A tryptophan in a loop is the landmark of this site on a secreted Xanthomonas protein. It shares the surface with a second tryptophan, a tyrosine, two leucines and several acidic side chains. The binder is a nanobody of 113 residues.

Target sequence: MKLAVSLATLLLSSGASAFGSVVPTQFVGHWAGSPDACDSDADDLVLRVGASHISYWQSEGPIRAVVSRGQNEFALIAELTGEGETWLATARFTLSADGQRLVDSTSVPGQETVRYRCPVAGDTRPN

Starting nanobody: DVQLQASGGGSVQAGGSLRLSCVASQNIFRFFTVGWYRQVPGSQRERVALIRGDKTEYAGSVEGRFTISRDNAKNSIYLQMNNLKPEDSAVYYCRALRDTLYWGQGTQVTVSS

In silico complex, binder last:
Amino acid sequence: MKLAVSLATLLLSSGASAFGSVVPTQFVGHWAGSPDACDSDADDLVLRVGASHISYWQSEGPIRAVVSRGQNEFALIAELTGEGETWLATARFTLSADGQRLVDSTSVPGQETVRYRCPVAGDTRPN
Amino acid sequence: DVQLQASGGGSVQAGGSLRLSCVASQNIFRFFTVGWYRQVPGSQRERVALIRGDKTEYAGSVEGRFTISRDNAKNSIYLQMNNLKPEDSAVYYCRALRDTLYWGQGTQVTVSS
Repeated sequence: MKLAVSLATLLLSSGASAFGSVVPTQFVGHWAGSPDACDSDADDLVLRVGASHISYWQSEGPIRAVVSRGQNEFALIAELTGEGETWLATARFTLSADGQRLVDSTSVPGQETVRYRCPVAGDTRPN
Repeated sequence: DVQLQASGGGSVQAGGSLRLSCVASQNIFRFFTVGWYRQVPGSQRERVALIRGDKTEYAGSVEGRFTISRDNAKNSIYLQMNNLKPEDSAVYYCRALRDTLYWGQGTQVTVSS
């Protein structure tokens, strides 16, 4: 008999602050560089957005701040770790009207990268 | 913030060569997936060449003619383009990816028949 101890509810981002570190649910998900890349181990555009955590291809970490505007835009600051280094990263995203595309507009105006929402196996199957 | 600056574009005759350079504002290329993309007006930006970890990848249309390389001491990546064809004419962009995407400004390559 295994008693699973859930620690997820005991870990608060930014030391008990709930403001500005929780991503609105419409942005949460698995995002890929193309619709057919969702099951690929080679998708360098992979992005997993959690409520308080974000994971890129070779870096991940807690989200420290979130600013949203309307239902379709958000920006974040995350403390990312990867390849033995830690840094603060910023990002800006816009969600398409159908919720299936996430446009990354962080770097250079007019040179956005589009990511596509992947089906989440857990969404249709309880744990 | 990370800035990338691409250079080395120009006009050449078919069969010619060009070398593109991309310099980062800080030492980021060691950890990043880096590469070159190109775009003709009215089309989507397409991947040309990529360094991912220790591996390189090329679009089929350029394999054997183009070579991507990285010089981490100079915070630079390069694209050596040989045996250029008119269909290689495009604006070429460098890209660096660790977290969000960082794009350089484009450099125009024009290949005449």

The structures and binding outcomes here are all computed, with no affinity experiment behind them. Numbering runs sequentially along each chain and follows no antibody scheme. Each round mutates the working design, the best nanobody so far, and is judged against it. Mutated residues always belong to the nanobody, and the partners they touch belong to the target.

What does L97G/D99N do in CDR3? Leu97 rests against the target's Asp44, while Asp99 lies against Tyr56, Leu80 and Ala89 and hydrogen-bonds to Trp87. The pair comes out ahead in the prediction and becomes the working design. Gly97 has no steady partner, and Asn99 keeps Tyr56, Leu80 and the bond to Trp87. The pose shifts, bringing the nanobody's Tyr37 to Asp44 and its Leu50 to Trp57. A neutral amide may suit the greasy patch better than a charge, though the two mutations can't be separated.

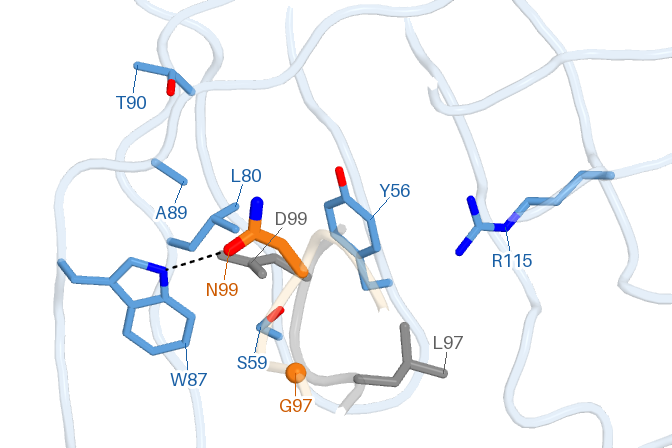
D99N and L97G near the target's Tyr56, Leu80 and Trp87, with old side chains gray, new ones orange and target residues blue. Dashes in these pictures mark polar contacts in a single prediction; a bond that most other predictions lack is treated as absent in the text.

How does R52Q/N99Q/T100V fare? Arg52 in CDR2 touches Gln58 and Glu83, Asn99 holds its new place, and Thr100 hydrogen-bonds to Asp104 beside Thr106. The variant falls far behind in the prediction. It has no reliable pose, so there are no new contacts to read.

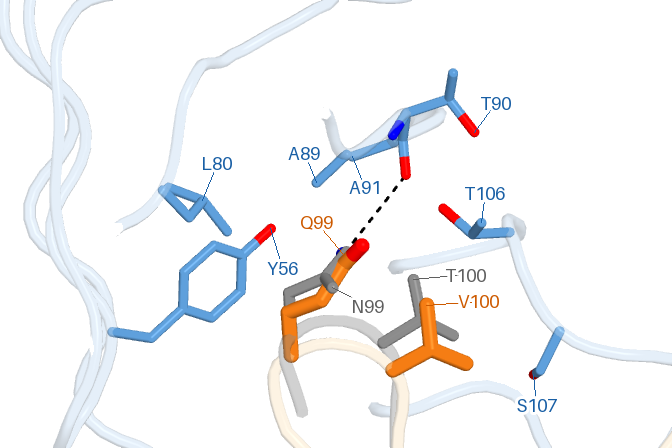
N99Q and T100V near the target's Tyr56, Leu80 and Thr106.

What about R52K/N99V/T100M at the same positions? This keeps the charge near Glu83 and swaps the side chains bonded to Trp87 and Asp104 for hydrophobic ones. It is expected to hurt badly, and the docking is uncertain. Neither valine nor methionine can replace those bonds, which may contribute.

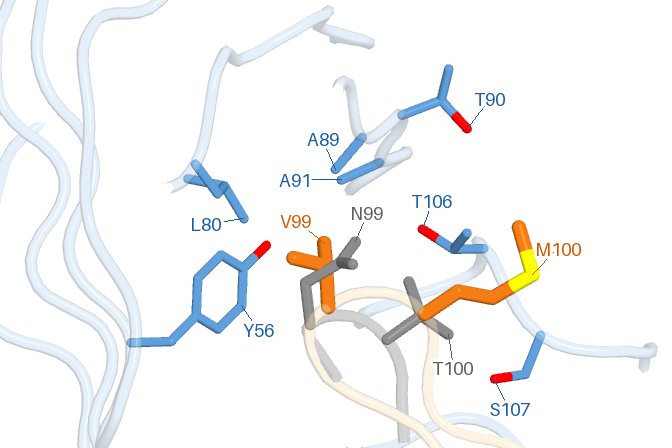
N99V and T100M beside the target's Leu80, Ala89 and Thr106.

Where does R52L/T100R/Y102L lead? It changes Arg52 by Glu83, Thr100 by Asp104, and CDR3's Tyr102, which leans on Ser107. The prediction puts it well behind. With no dependable complex, the cause stays open.

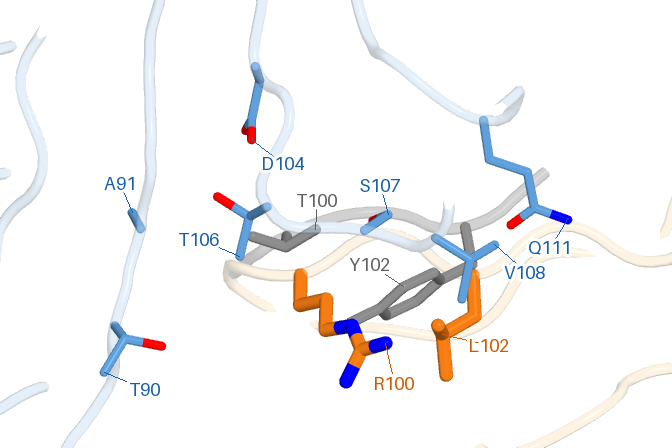
T100R and Y102L with the target's Asp104, Thr106 and Ser107.

Can R98K/Y102N stand in for the current pair? Arg98 in CDR3 forms a salt bridge with Glu85 and lies against Trp87, and Tyr102 meets Ser107. A large loss is predicted, with no clear pose. Lysine keeps the charge but lacks arginine's flat end, which may matter beside an aromatic ring.

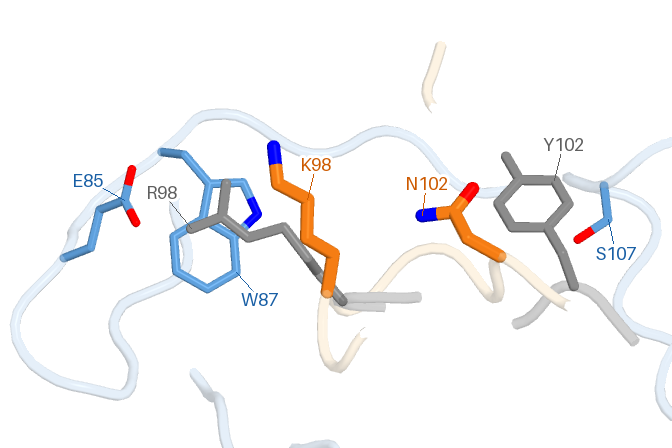
R98K and Y102N with the target's Glu85, Trp87 and Ser107.

What happens with L50V/R52P/N99T? In CDR2, Leu50 touches Trp57 and Arg52 reaches Gln58 and Glu83, while Asn99 bonds to Trp87. These mutations are expected to hurt severely, and the nanobody finds no settled placement. Proline could distort CDR2, but that is a guess.

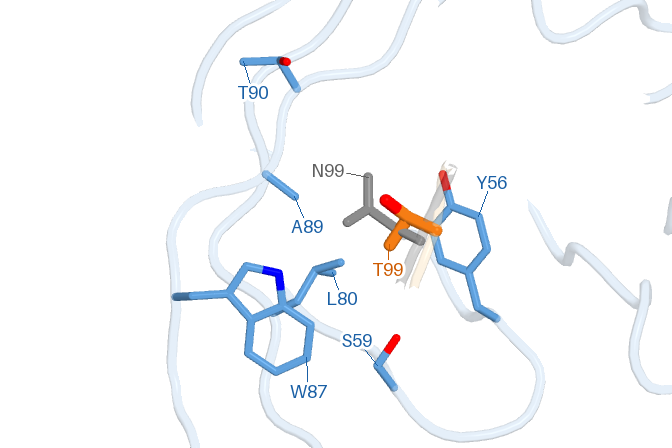
N99T among the target's Tyr56, Leu80 and Trp87.

And T100R alone? Thr100 sits against Asp104 and Thr106, with a hydrogen bond to the aspartate. The mutation comes out behind in the prediction. Arginine could in principle pair with Asp104, yet it only grazes Thr106 and Ser107. The pose moves, and the nanobody's Leu50 leaves Trp57. The long side chain probably fits this spot poorly.

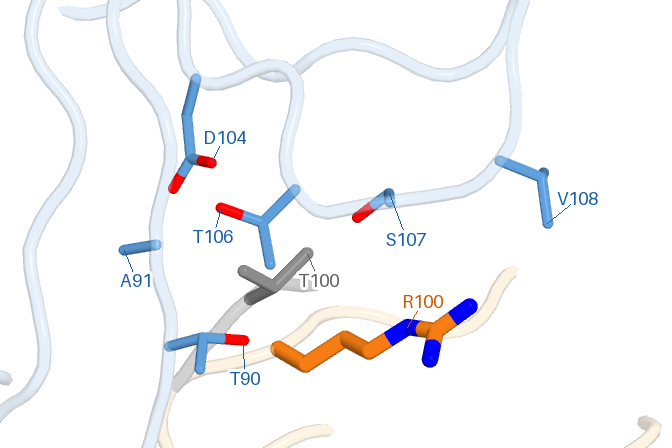
T100R near the target's Asp104, Thr106 and Ser107.

How does the site take R52Y/R98Y/T100L? The arginines face Glu83 and Glu85, and the threonine bonds to Asp104. Predicted binding drops sharply, and no trustworthy pose emerges. Removing two positive charges from an acidic surface is a plausible cause.

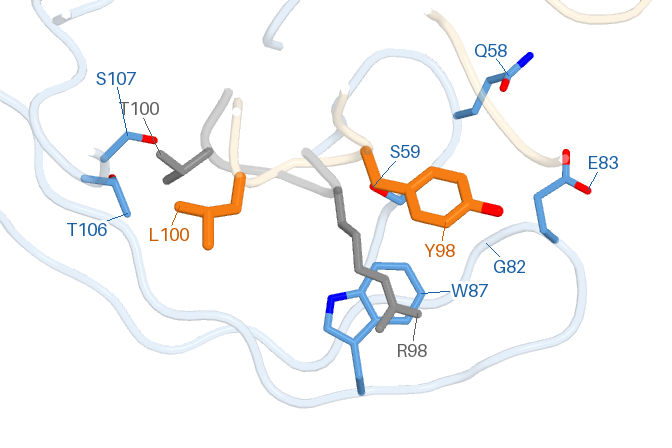
R98Y and T100L with the target's Glu83, Trp87 and Thr106.

What comes of R98H/Y102L? Again the starting points are Arg98, on Glu85 and Trp87, and Tyr102, on Ser107. The pair lands far behind in the prediction, its placement unresolved. Histidine is shorter and mostly neutral, so it would probably be a poor partner for Glu85.

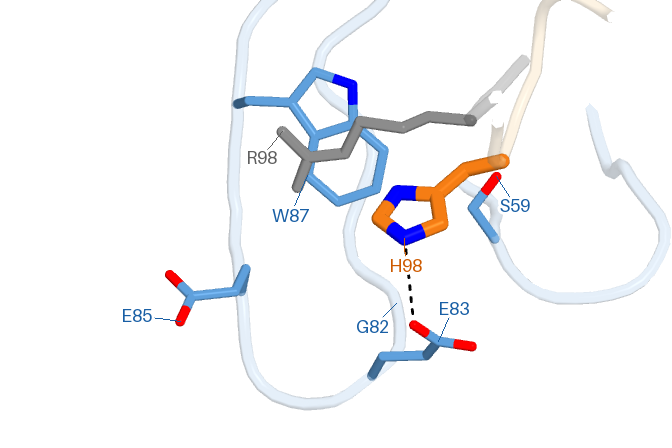
R98H beside the target's Glu83, Glu85 and Trp87.

Does R95S/N99E change the picture? Arg95 in CDR3 makes a salt bridge to Asp44, and Asn99 nestles against Tyr56, Leu80 and Trp87. The expected cost is heavy, and the model offers no firm pose. Serine cannot form the bridge and glutamate returns a charge to the greasy patch, so either could be responsible.

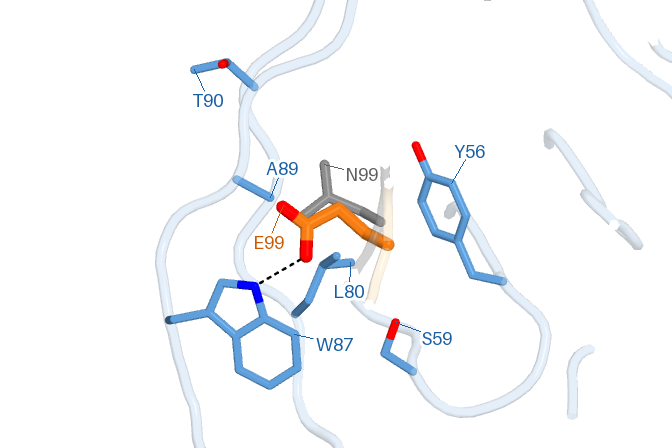
N99E near the target's Tyr56, Leu80 and Trp87.

What is the effect of L50Y/R52K/R95H? These residues currently meet Trp57, the Gln58 and Glu83 pair, and Asp44, respectively. The variant trails by a wide margin in the prediction and has no convincing binding mode. Losing the Asp44 bridge is a suspect it shares with the previous round.

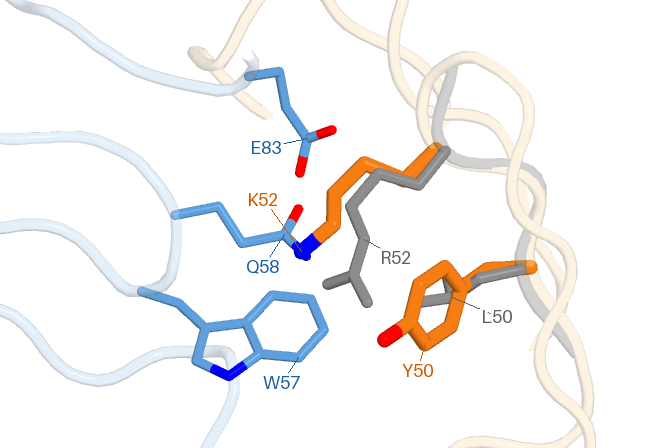
R52K and L50Y, laid onto the earlier design's pose, near the target's Trp57, Gln58 and Glu83.

What does moving one methyl group do, as in L101I? Leu101 in CDR3 only brushes Leu45, Ser107, Gln111, Thr113 and Arg115. The mutation comes out far ahead in the prediction and joins the working design. Ile101 settles on Leu45, perhaps because branching nearer the backbone fits that hydrophobic neighbor better. The nanobody's Phe31 and Arg98 gain backbone hydrogen bonds with Gln58 and Ser59, and its Leu50 reaches Asp44. The Glu85 salt bridge and the Asp104 hydrogen bond both disappear, so neither looks indispensable.

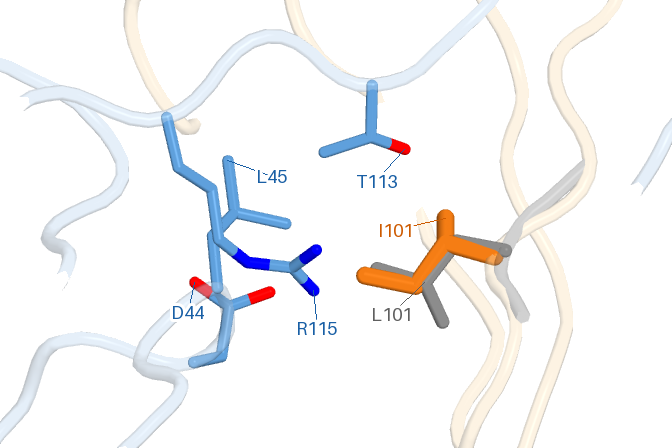
L101I with the target's Leu45, Thr113 and Arg115.

How does T33P/L50F/R98E compare? Thr33 in CDR1 touches Trp57 and bonds to Gln58, Leu50 spans Asp44 and Trp57, and Arg98 contacts Gln58, Ser59 and Trp87. The set is expected to hurt a great deal. In a shifted pose, Pro33 and Phe50 still touch Trp57, and Glu98 hydrogen-bonds along Trp57, Gln58 and Ser59. However, Glu98 has left Trp87, and the nanobody's Ile101 and Trp103 both lose Leu45. The new polar bonds may not repay that lost packing.

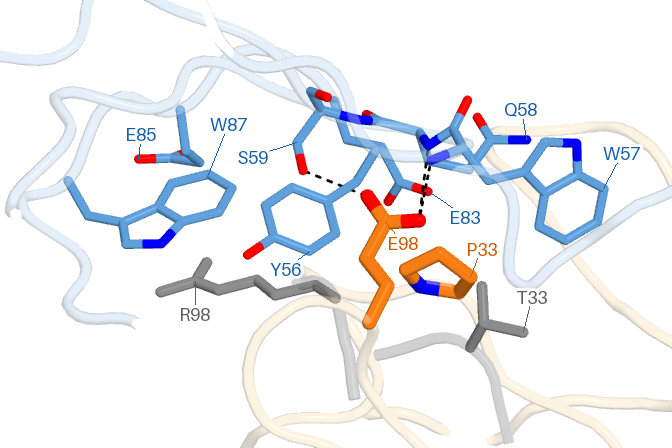
R98E and T33P around the target's Trp57, Gln58, Ser59 and Trp87.

What do the rings of R52W/G97H/Y102H bring? Arg52 now lies on Trp57 and Gln58 and pairs with Glu83, while Gly97 and Tyr102 just skim Gln58 and Ser107. The prediction places the variant behind. Trp52 keeps the packing without the salt bridge, His97 bonds to Asp44, and His102 has no lasting partner. The nanobody's CDR1 loses its bonds to Gln58 and its Trp103 leaves Leu45, which may outweigh the gains.

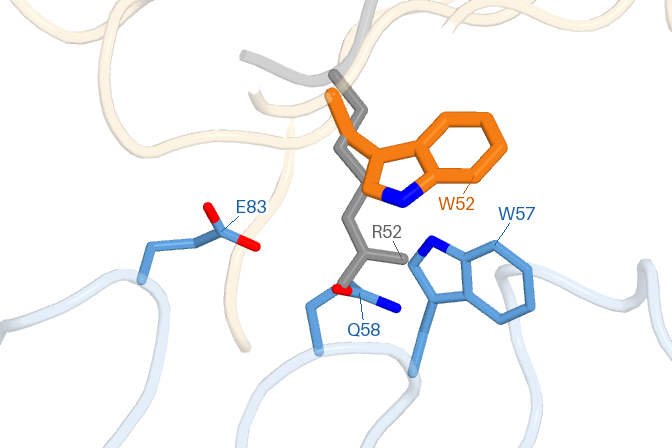
R52W beside the target's Trp57, Gln58 and Glu83.

Where does R52N/R95K/I101R end up? It alters the salt bridges to Glu83 and Asp44, along with the isoleucine on Leu45. It finishes far behind in the prediction, without a credible pose. A charged side chain at 101 is probably a poor match for Leu45, though it isn't tested alone.

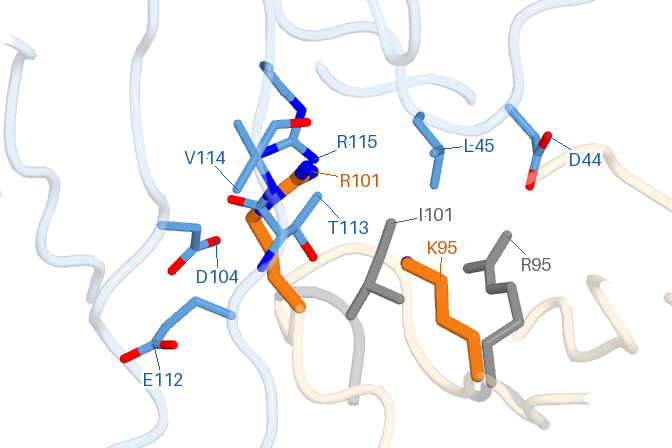
I101R and R95K, laid onto the earlier design's pose, near the target's Asp44 and Leu45.

What does T33A do by itself? Thr33 rests on Trp57 and hydrogen-bonds to Gln58. The prediction is about level, and the working design stays as it is. Ala33 still touches Trp57 and bonds to Gln58 through backbone, so the hydroxyl seems dispensable.

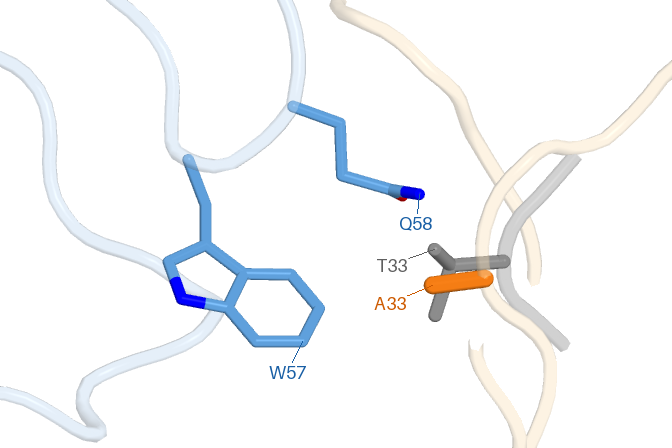
T33A with the target's Trp57 and Gln58.

And T33Y/R98V? This enlarges the residue on Trp57 and Gln58 and shortens the one on Gln58, Ser59 and Trp87. A steep decline is predicted, and the pose is uncertain. Tyrosine may crowd Trp57, or valine may fall short of Trp87.

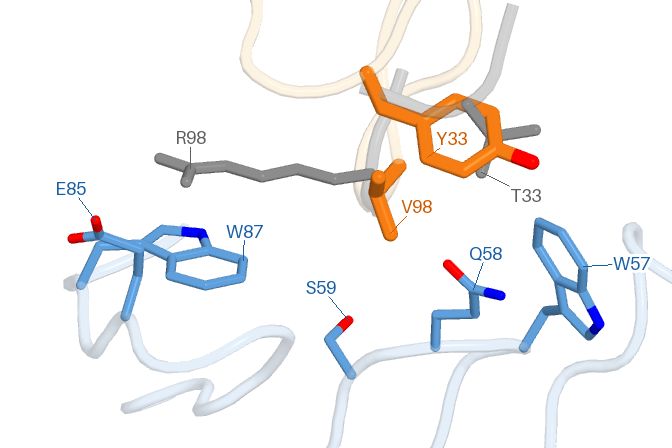
R98V and T33Y near the target's Trp57, Gln58 and Trp87.

How does L50R/R52N/T100D rearrange things? Leu50 touches Asp44 and Trp57, Arg52 pairs with Glu83, and Thr100 has only glancing contacts around Asp104 and Thr106. The variant is far behind in the prediction. Arg50 bridges to Asp44 and bonds to the Ala42 backbone, Asn52 bonds to Gln58, and Asp100 holds nothing steadily. The nanobody's Phe31 loses Gln58 and Glu85 as its Phe32 gains Trp87. These contacts don't readily explain so large a drop.

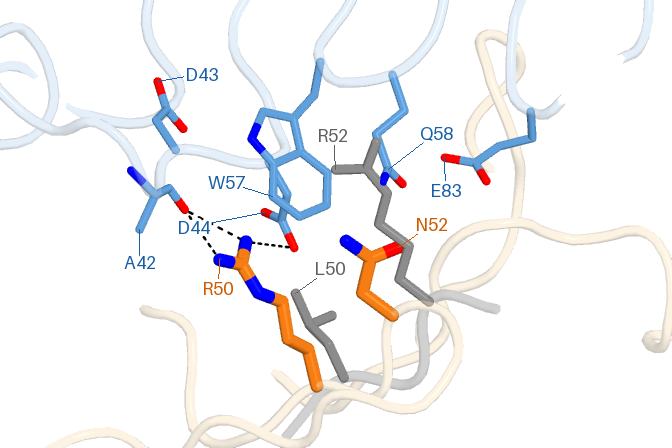
L50R and R52N with the target's Ala42, Asp44, Trp57 and Gln58.

What follows from F32P/T33A/R52T? Phe32 in CDR1 has no steady partner, Thr33 meets Trp57 and Gln58, and Arg52 touches both while pairing with Glu83. The combination is expected to help and becomes the working design. All three new residues lie against Trp57, and Pro32 also reaches Gln58. The Glu83 bridge goes, as do the nanobody's Phe31 contacts, while its Arg98 regains Glu85. Compact side chains may fit around the tryptophan more closely. T33A alone was neutral, so the gain probably needs one or both of the others.

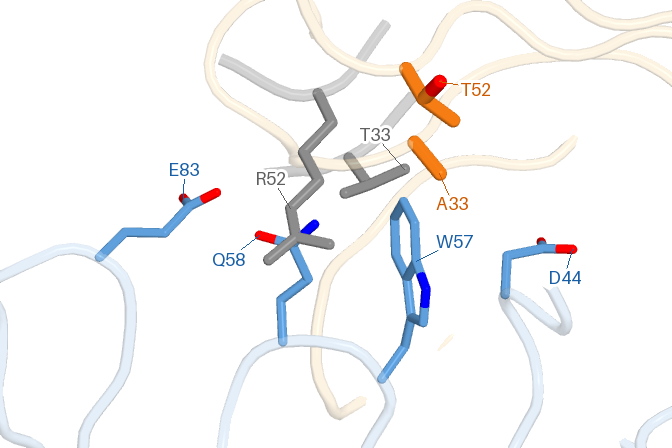
R52T and T33A around the target's Trp57, Gln58 and Glu83.

That design is the best overall. It carries F32P/T33A/R52T/L97G/D99N/L101I, has a confidently modelled interface, and comes out far ahead of the start in the prediction.

Final nanobody: DVQLQASGGGSVQAGGSLRLSCVASQNIFRFPAVGWYRQVPGSQRERVALITGDKTEYAGSVEGRFTISRDNAKNSIYLQMNNLKPEDSAVYYCRAGRNTIYWGQGTQVTVSS

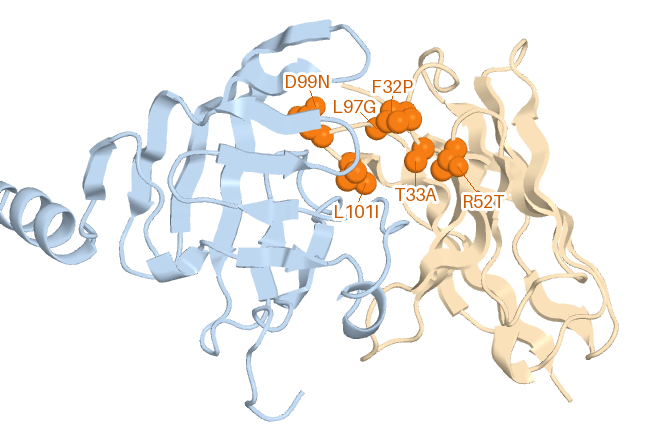
The whole final complex, with the target pale blue, the nanobody pale orange and the side chains that differ from the start as orange spheres.

So what does this target want? The predictions favor hydrophobic cover for its Leu45, supplied by the nanobody's Ile101 with framework Tyr37 and Trp103. That isoleucine is the only gain traced to a single mutation. Trp103 also hydrogen-bonds to the target's Gln111 and Thr113. Around the target's Trp57, the favored design uses compact residues: Pro32, Ala33 and Thr52.

The predictions also favor arginine opposite certain acids. The nanobody's Arg47 and Arg95 pair with the target's Asp44, and its Arg98 pairs with Glu85 while lying on Trp87. At nanobody position 99, neutral asparagine appears to suit the target's Tyr56 and Leu80 while hydrogen-bonding to Trp87.

Avoid arginine at nanobody position 100, which is predicted to hurt on its own. Be wary of replacing Arg95, Arg98 or Asn99, putting a charge at 101, or adding large rings beside the target's Trp57. Each of those comes out behind in the prediction, though always in the company of other mutations.